The target is a DUF4286 domain-containing protein from Bacteroidales, possibly a single domain of it: MLIFNITYLVSDKVRAPWLTWVREQHIPFMLNSNYFTQPQLARVITSAEQEGTSFSVQFRVEDMRTLKLWNQEFSAEFKEECSRQFGSEVVFFTTVLDLIDHN

The starting nanobody, numbered sequentially along its chain, is: QVQLQESGGGLVQAGGSLRLSCAASGSSVIFDLWDWDRQAPGKQRELVATIDSDGSTKYADSVKGRFTISRDNAKNTVYLQMNSLKPEDTAVYYCNAFRMNASGGIDDYWGQGTQVTVSS

The predicted pose of the binder on its target:
Amino acid sequence: MLIFNITYLVSDKVRAPWLTWVREQHIPFMLNSNYFTQPQLARVITSAEQEGTSFSVQFRVEDMRTLKLWNQEFSAEFKEECSRQFGSEVVFFTTVLDLIDHN
Amino acid sequence: QVQLQESGGGLVQAGGSLRLSCAASGSSVIFDLWDWDRQAPGKQRELVATIDSDGSTKYADSVKGRFTISRDNAKNTVYLQMNSLKPEDTAVYYCNAFRMNASGGIDDYWGQGTQVTVSS
Repeated sequence: MLIFNITYLVSDKVRAPWLTWVREQHIPFMLNSNYFTQPQLARVITSAEQEGTSFSVQFRVEDMRTLKLWNQEFSAEFKEECSRQFGSEVVFFTTVLDLIDHN
Repeated sequence: QVQLQESGGGLVQAGGSLRLSCAASGSSVIFDLWDWDRQAPGKQRELVATIDSDGSTKYADSVKGRFTISRDNAKNTVYLQMNSLKPEDTAVYYCNAFRMNASGGIDDYWGQGTQVTVSS
């Protein structure tokens, strides 16, 4: 089980419309692929000297092959959807986490 | 530039065996996932076998018990051992290598393909 994490850096100018977009458009777009489940949206708490607010959007994905299939089918739209709405006011990067069990 | 090159294809009689190899050049990275896909004339490309970085494997039902995927990370190479070949296995076989790179992006490479022809 993997976590697909998207870290967004969101300017103060677009924070409110970005929060609407992420909830109403982005998360549904990701879930409609049927490759992702269990969406989580969180604000990153930091005292760092950066402007804007960082958010984490996370999804569960079964394995790396599932992520590869998603990438082949949806990566073009995924890369463009945010910039189409917000241009350079929102930037992001992705990371993949391996979910480690303490059992 | 990373390039994948398949080898080991050819003509074989039904019941025979072939071993396919695919080597990655231009990088020494360990890939997260290697696949073998195949495409027969007039058919859609299908997954044949997959192996992850932990050595876990999955196979198409049509090849289970006959084909074995393996990898050699030191040689940056994936293999497909094909036993008990049938005319239905006739196809172009493609290797694929996939990883998440250090920048958080995705590396997804395909080979040019190798022809496997199984005569009855």

All structures and binding outcomes here are computed predictions, not experimental measurements.

## Step 1: Tyrosine at 108

The first change is D to Y at position 108, in the nanobody's CDR3. The starting design, our initial parent, has no reliable placement on the target, so D108 has no known partners. The calculation disfavors the change. Trading a small acid for an aromatic ring leaves the placement unresolved, with no contacts to explain the loss.

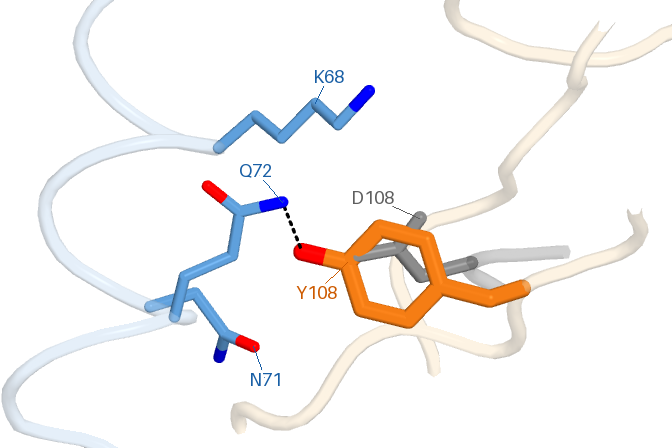
D to Y at position 108 near target K68, N71 and Q72, with the old side chain in gray, the new one in orange and target residues in blue. Throughout, dashed lines are the polar contacts of just the one model drawn; some don't hold up in repeat predictions, and the text doesn't count them.

## Step 2: Swapping charges

Two charges are reversed: D to K at position 35 in CDR1, and K to D at position 58 in CDR2. The pair is disfavored. Net charge is preserved, so the location of the charges may matter, but neither version docks reliably enough to tell.

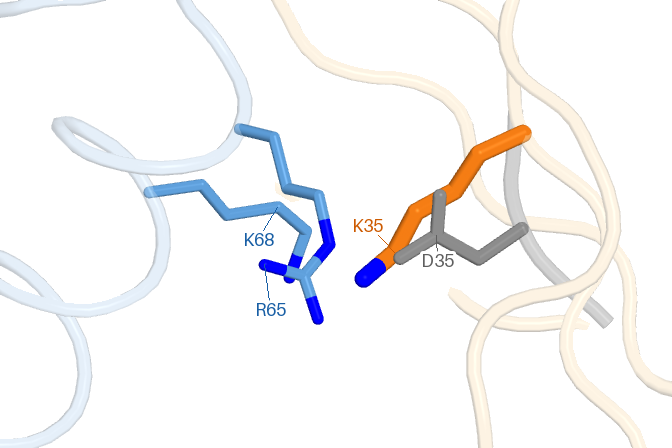
D to K at position 35, with target R65 and K68.

## Step 3: Tryptophan at 108

Next comes D to W at position 108, which installs the largest aromatic side chain. This is disfavored by the calculation. As with tyrosine, the extra ring surface yields no dependable binding mode.

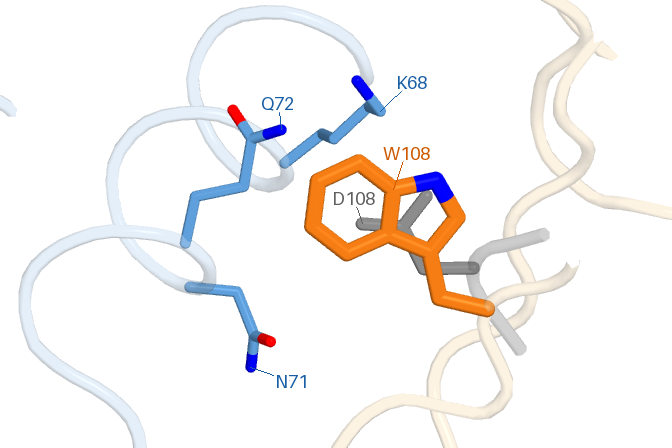
D to W at position 108, with target K68, N71 and Q72.

## Step 4: Arginine and serine

K to R at position 58 keeps a positive charge, while D to S at position 108 removes a negative one. The calculation prefers the parent, and docking remains uncertain. Small and large replacements for D108 have now fared poorly, perhaps through loss of its charge, though here R58 could be responsible.

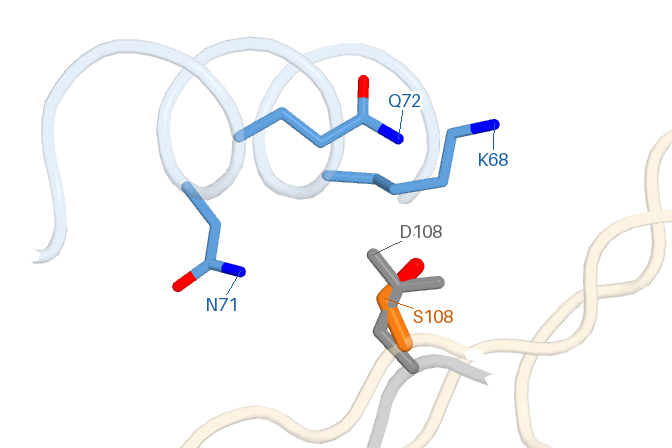
D to S at position 108, with target K68, N71 and Q72.

## Step 5: A longer amide

N to Q at position 96 lengthens a side chain at the base of CDR3 by one carbon. The calculation is essentially indifferent. Neither version has a trustworthy placement, and N96 stays.

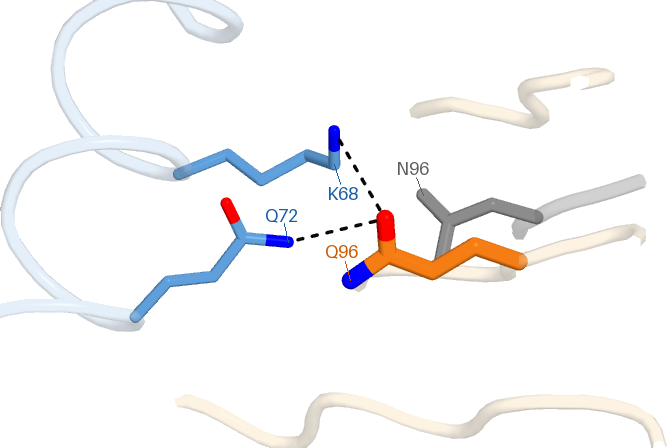
N to Q at position 96, with target K68 and Q72.

## Step 6: An acid in CDR3

G to D at position 105 puts a charged side chain on a flexible part of the loop. The result is about level with the parent. Docking is still unsettled, and the glycine remains.

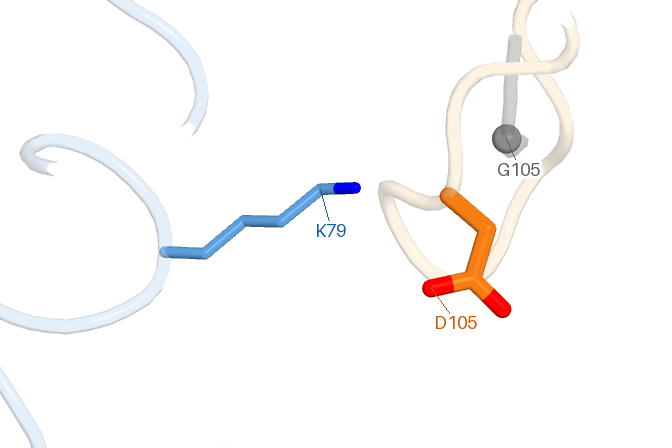
G to D at position 105, with target K79.

## Step 7: A more polar loop

This step makes three CDR3 changes: F to E at position 98, M to S at position 100 and I to T at position 106. Together they are disfavored. No clear placement emerges, but each removes hydrophobic surface, which the loop may need to settle against the target.

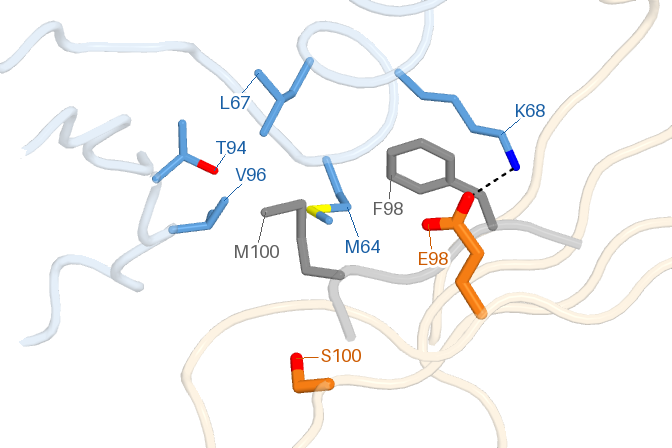
F to E at position 98 and M to S at position 100, with target M64, L67, K68, T94 and V96.

## Step 8: Isoleucine at 100

M to I at position 100 replaces a flexible side chain, still without an assignable partner, with a branched one. The calculation favors it, and this design becomes the parent.

A credible placement now appears, with I100 resting against V96 on a target strand. Isoleucine stays hydrophobic but has fewer conformations than methionine, so it may fit against the valine at less cost in freedom.

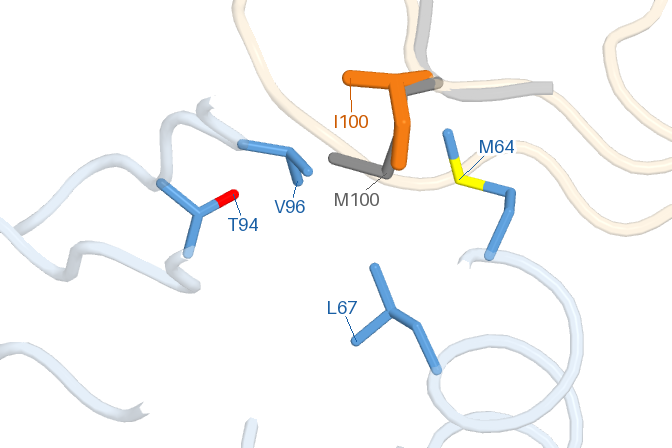
M to I at position 100, with target M64, L67, T94 and V96.

## Step 9: Threonine at 108

The change is D to T at position 108. In the new parent, D108 grazes K68, N71 and Q72 on a target helix. Threonine is disfavored by the calculation. It keeps only a light touch on N71. Losing a weak attraction to K68 could explain this, and would fit the earlier replacements of D108.

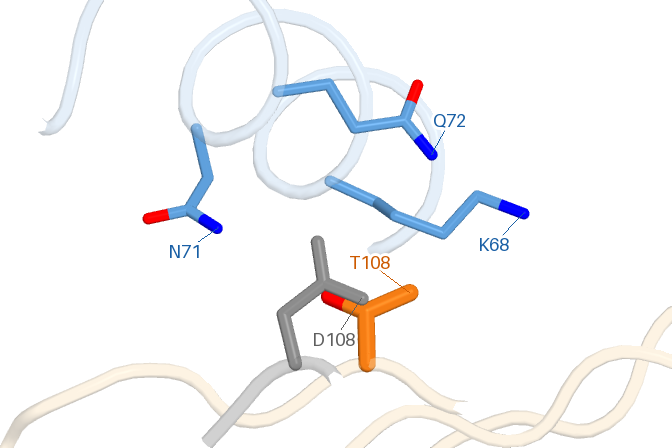
D to T at position 108, with target K68, N71 and Q72.

## Step 10: Positions 29, 106 and 108

Here V to E at position 29 in CDR1 joins I to M at position 106 and D to T at position 108. V29 has no lasting target contact, I106 lies against N71, and D108 skims the helix. The combination is strongly favored, and all three changes pass into the parent.

M106 keeps N71 and also reaches target F4, L67 and W70, a hydrophobic patch well suited to a long, pliable side chain. E29 finds no steady partner, and T108 just brushes N71. Since T108 alone was disfavored, methionine is the likeliest source of the gain, although it is never tested separately.

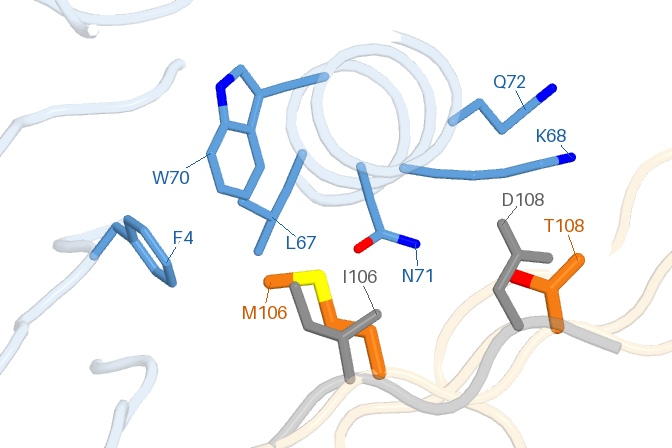
I to M at position 106 and D to T at position 108, with target F4, L67, K68, W70, N71 and Q72.

## Step 11: Methionine at 31

F to M at position 31 alters a CDR1 residue with no consistent hold on the target. The calculation sees little difference. M31 makes no steady contact either, which probably explains the tie, and F31 stays.

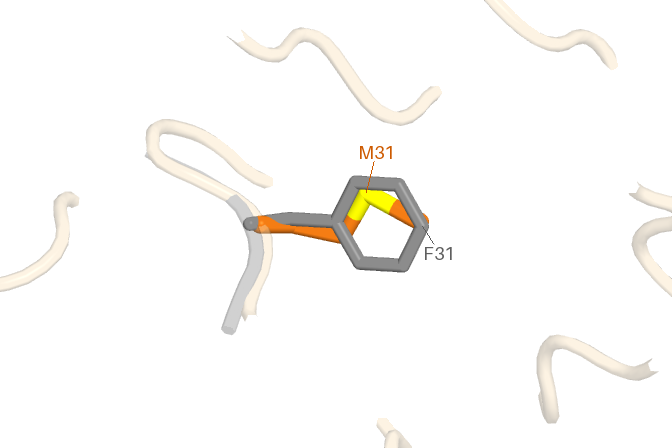
F to M at position 31, with no target residue close enough to draw.

## Step 12: Asparagine and proline

D to N at position 35 comes with G to P at position 105. D35 forms salt bridges with target R65 and K68, while G105 lightly touches T94. The calculation strongly disfavors the pair.

N35 manages a hydrogen bond to R65, but the salt bridges are gone. P105 loses T94, and nanobody F98 gains contact with L67. Neutralizing an acid between two positive side chains is probably costly, though proline's rigid backbone may also distort CDR3.

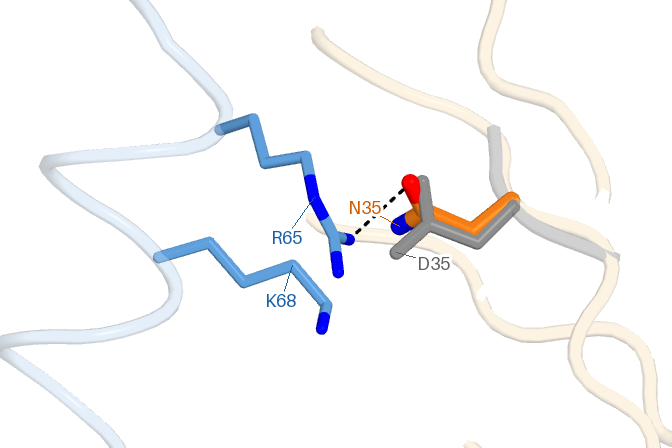
D to N at position 35, with target R65 and K68.

## Step 13: Positions 58, 103 and 104

The changes are K to H at position 58, S to R at position 103 and G to S at position 104. K58 makes a salt bridge with D63 in a target loop. S103 grazes T94, to which the G104 backbone is hydrogen bonded. This set is disfavored.

S104 preserves the backbone bond, but H58 and R103 have no stable target contacts. Histidine is shorter than lysine and mostly neutral, so the missing salt bridge is a plausible cause.

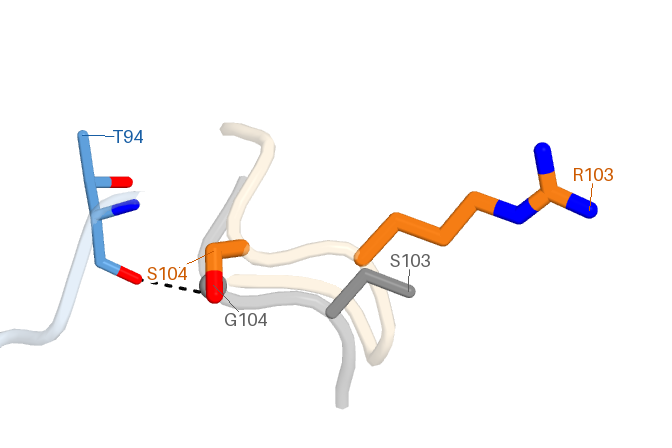
G to S at position 104 and S to R at position 103, with target T94.

## Step 14: Threonine at 28

S to T at position 28 adds a methyl group to a CDR1 residue that does not engage the target. The change is neither favored nor disfavored. T28 also lacks a regular partner, so the methyl likely has little to act on, and serine is retained.

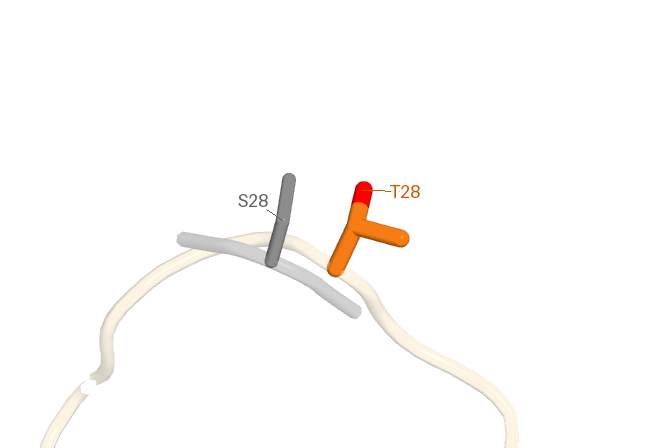
S to T at position 28, with no target residue close enough to draw.

## Step 15: Phenylalanine and serine

L to F at position 33 in CDR1 is paired with T to S at position 50 in CDR2. L33 nestles against target M64, R65 and K68, while T50 has no persistent contact. The calculation disfavors these changes.

F33 touches the same residues, S50 stays free of the target, and nanobody D37 gains a salt bridge with R65. The contacts don't explain the loss. The ring may fit less comfortably than leucine, or T50 may help support the nanobody's own structure.

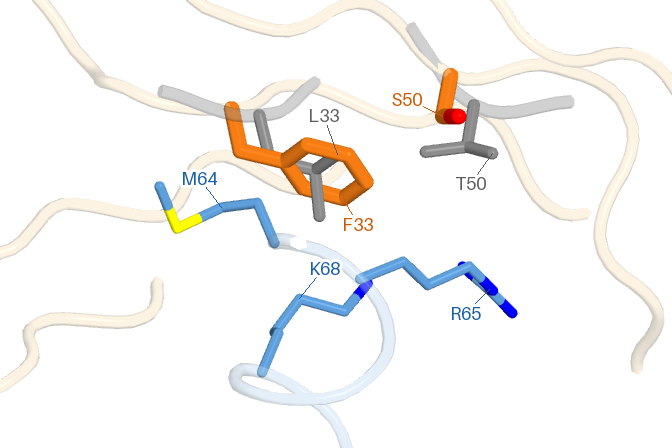
L to F at position 33 and T to S at position 50, with target M64, R65 and K68.

## Step 16: Phenylalanine and two arginines

L to F at position 33 returns, with K to R at position 58 and S to R at position 103. The old residues contact the helix, D63 and, faintly, T94, respectively. This combination is heavily disfavored.

F33 keeps leucine's partners, R103 skims T94, and nanobody T50 gains a hydrogen bond to R65. R58, however, loses the D63 salt bridge and sits near the positive R65. That repulsion may contribute: keeping a charge does not guarantee keeping its partner.

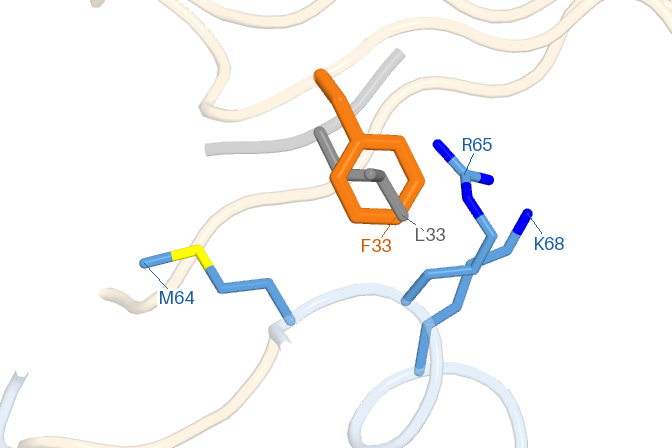
L to F at position 33, with target M64, R65 and K68.

## Step 17: Two branched side chains

This step combines D to V at position 32 in CDR1 with N to I at position 96. D32 leans on target M64, and N96 hydrogen bonds to K68. The calculation favors the parent by a wide margin.

V32 and I96 only graze those partners, and isoleucine's side chain cannot hydrogen bond. Elsewhere, K58 loses D63, I100 loses a contact with M64, and M106 loses F4. Such scattered losses suggest that the whole nanobody shifts, though either change could be the trigger.

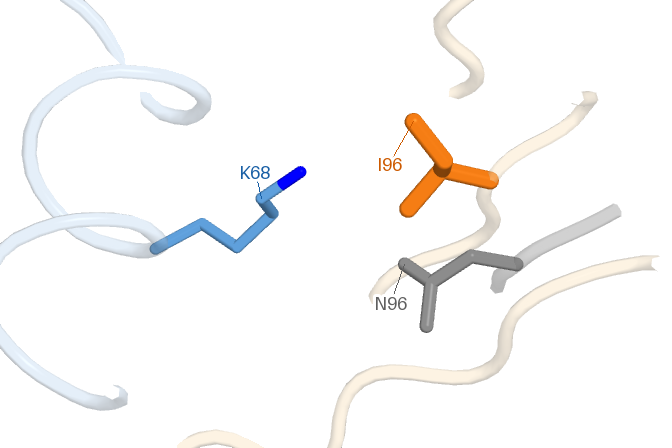
N to I at position 96, with target K68.

## Step 18: Threonine and two tyrosines

The changes are D to T at position 32, L to Y at position 33 and K to Y at position 58. D32 and L33 both lie against M64, L33 also meets R65 and K68, and K58 pairs with D63. The trio is strongly disfavored.

The model can no longer place the nanobody reliably. Adding bulk against the helix while removing the charge that pairs with D63 may disturb too much at once, but the effects cannot be separated.

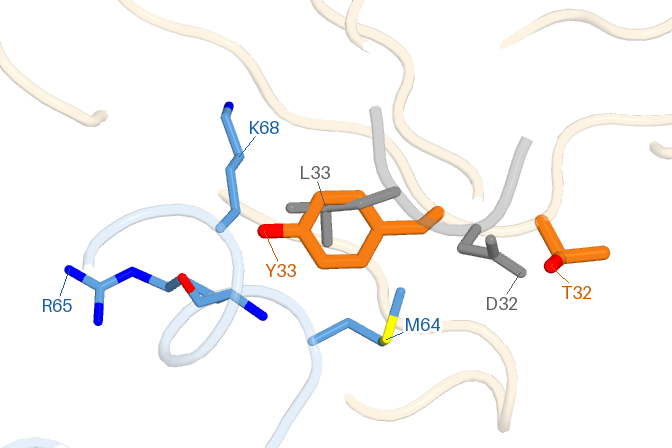
L to Y at position 33 and D to T at position 32, with target M64, R65 and K68.

## Step 19: Proline and asparagine in CDR1

I to P at position 30 accompanies D to N at position 32. I30 has no sustained target contact, and D32 rests on M64. This pair is favored by the calculation, and both changes are kept.

N32 still rests on M64 and P30 gains no partner, so the contacts offer no clear explanation. Proline may steady the loop. Asparagine, unlike the valine and threonine tried here, keeps aspartate's shape, and its neutrality may suit the neighboring methionine.

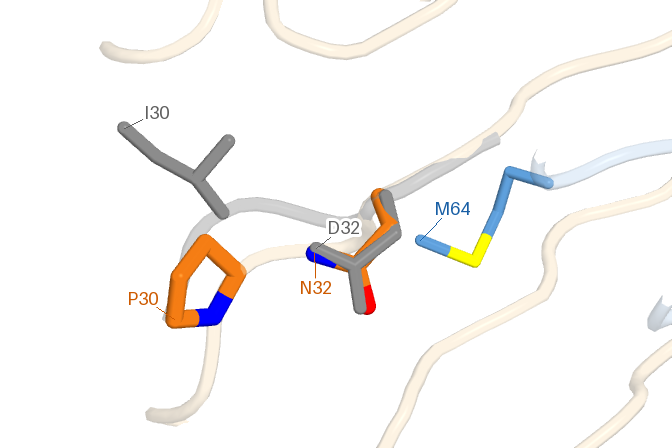
D to N at position 32 and I to P at position 30, with target M64.

## The resulting design

The best design overall comes from step 19: QVQLQESGGGLVQAGGSLRLSCAASGSSEPFNLWDWDRQAPGKQRELVATIDSDGSTKYADSVKGRFTISRDNAKNTVYLQMNSLKPEDTAVYYCNAFRINASGGMDTYWGQGTQVTVSS

It carries E29, P30, N32, I100, M106 and T108. The calculation strongly favors it over the starting nanobody, and its interface is predicted with confidence.

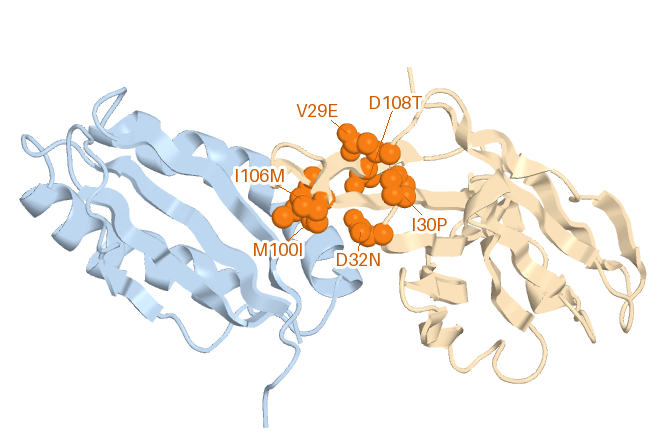
The whole final complex, with the target in pale blue, the nanobody in pale orange and side chains that differ from the start as orange spheres.

## What this target wants

The predictions favor a hydrophobic CDR3 spanning the target's helix and adjacent strands. Nanobody F98 lies against M64, K68 and N71, branched I100 against M64 and V96, and flexible M106 against F4, L67, W70 and N71. The G104 backbone adds a hydrogen bond to T94. Of the changes kept, only I100 is favored in a test on its own.

Around that core, the predictions favor matched polar partners: an acid at nanobody position 35 for target R65 and K68, lysine at 58 for D63, and an amide at 96 for K68. Modest side chains complete the fit, with N32 on M64, L33 along the helix and framework L47 on R65.

The calculation disfavors designs that make the CDR3 core polar, remove the acid at 35, replace K58, put an aromatic ring at 33 or strip the amide from 96. Each warning comes from combined changes, so it is a guide and not a verdict on any one residue.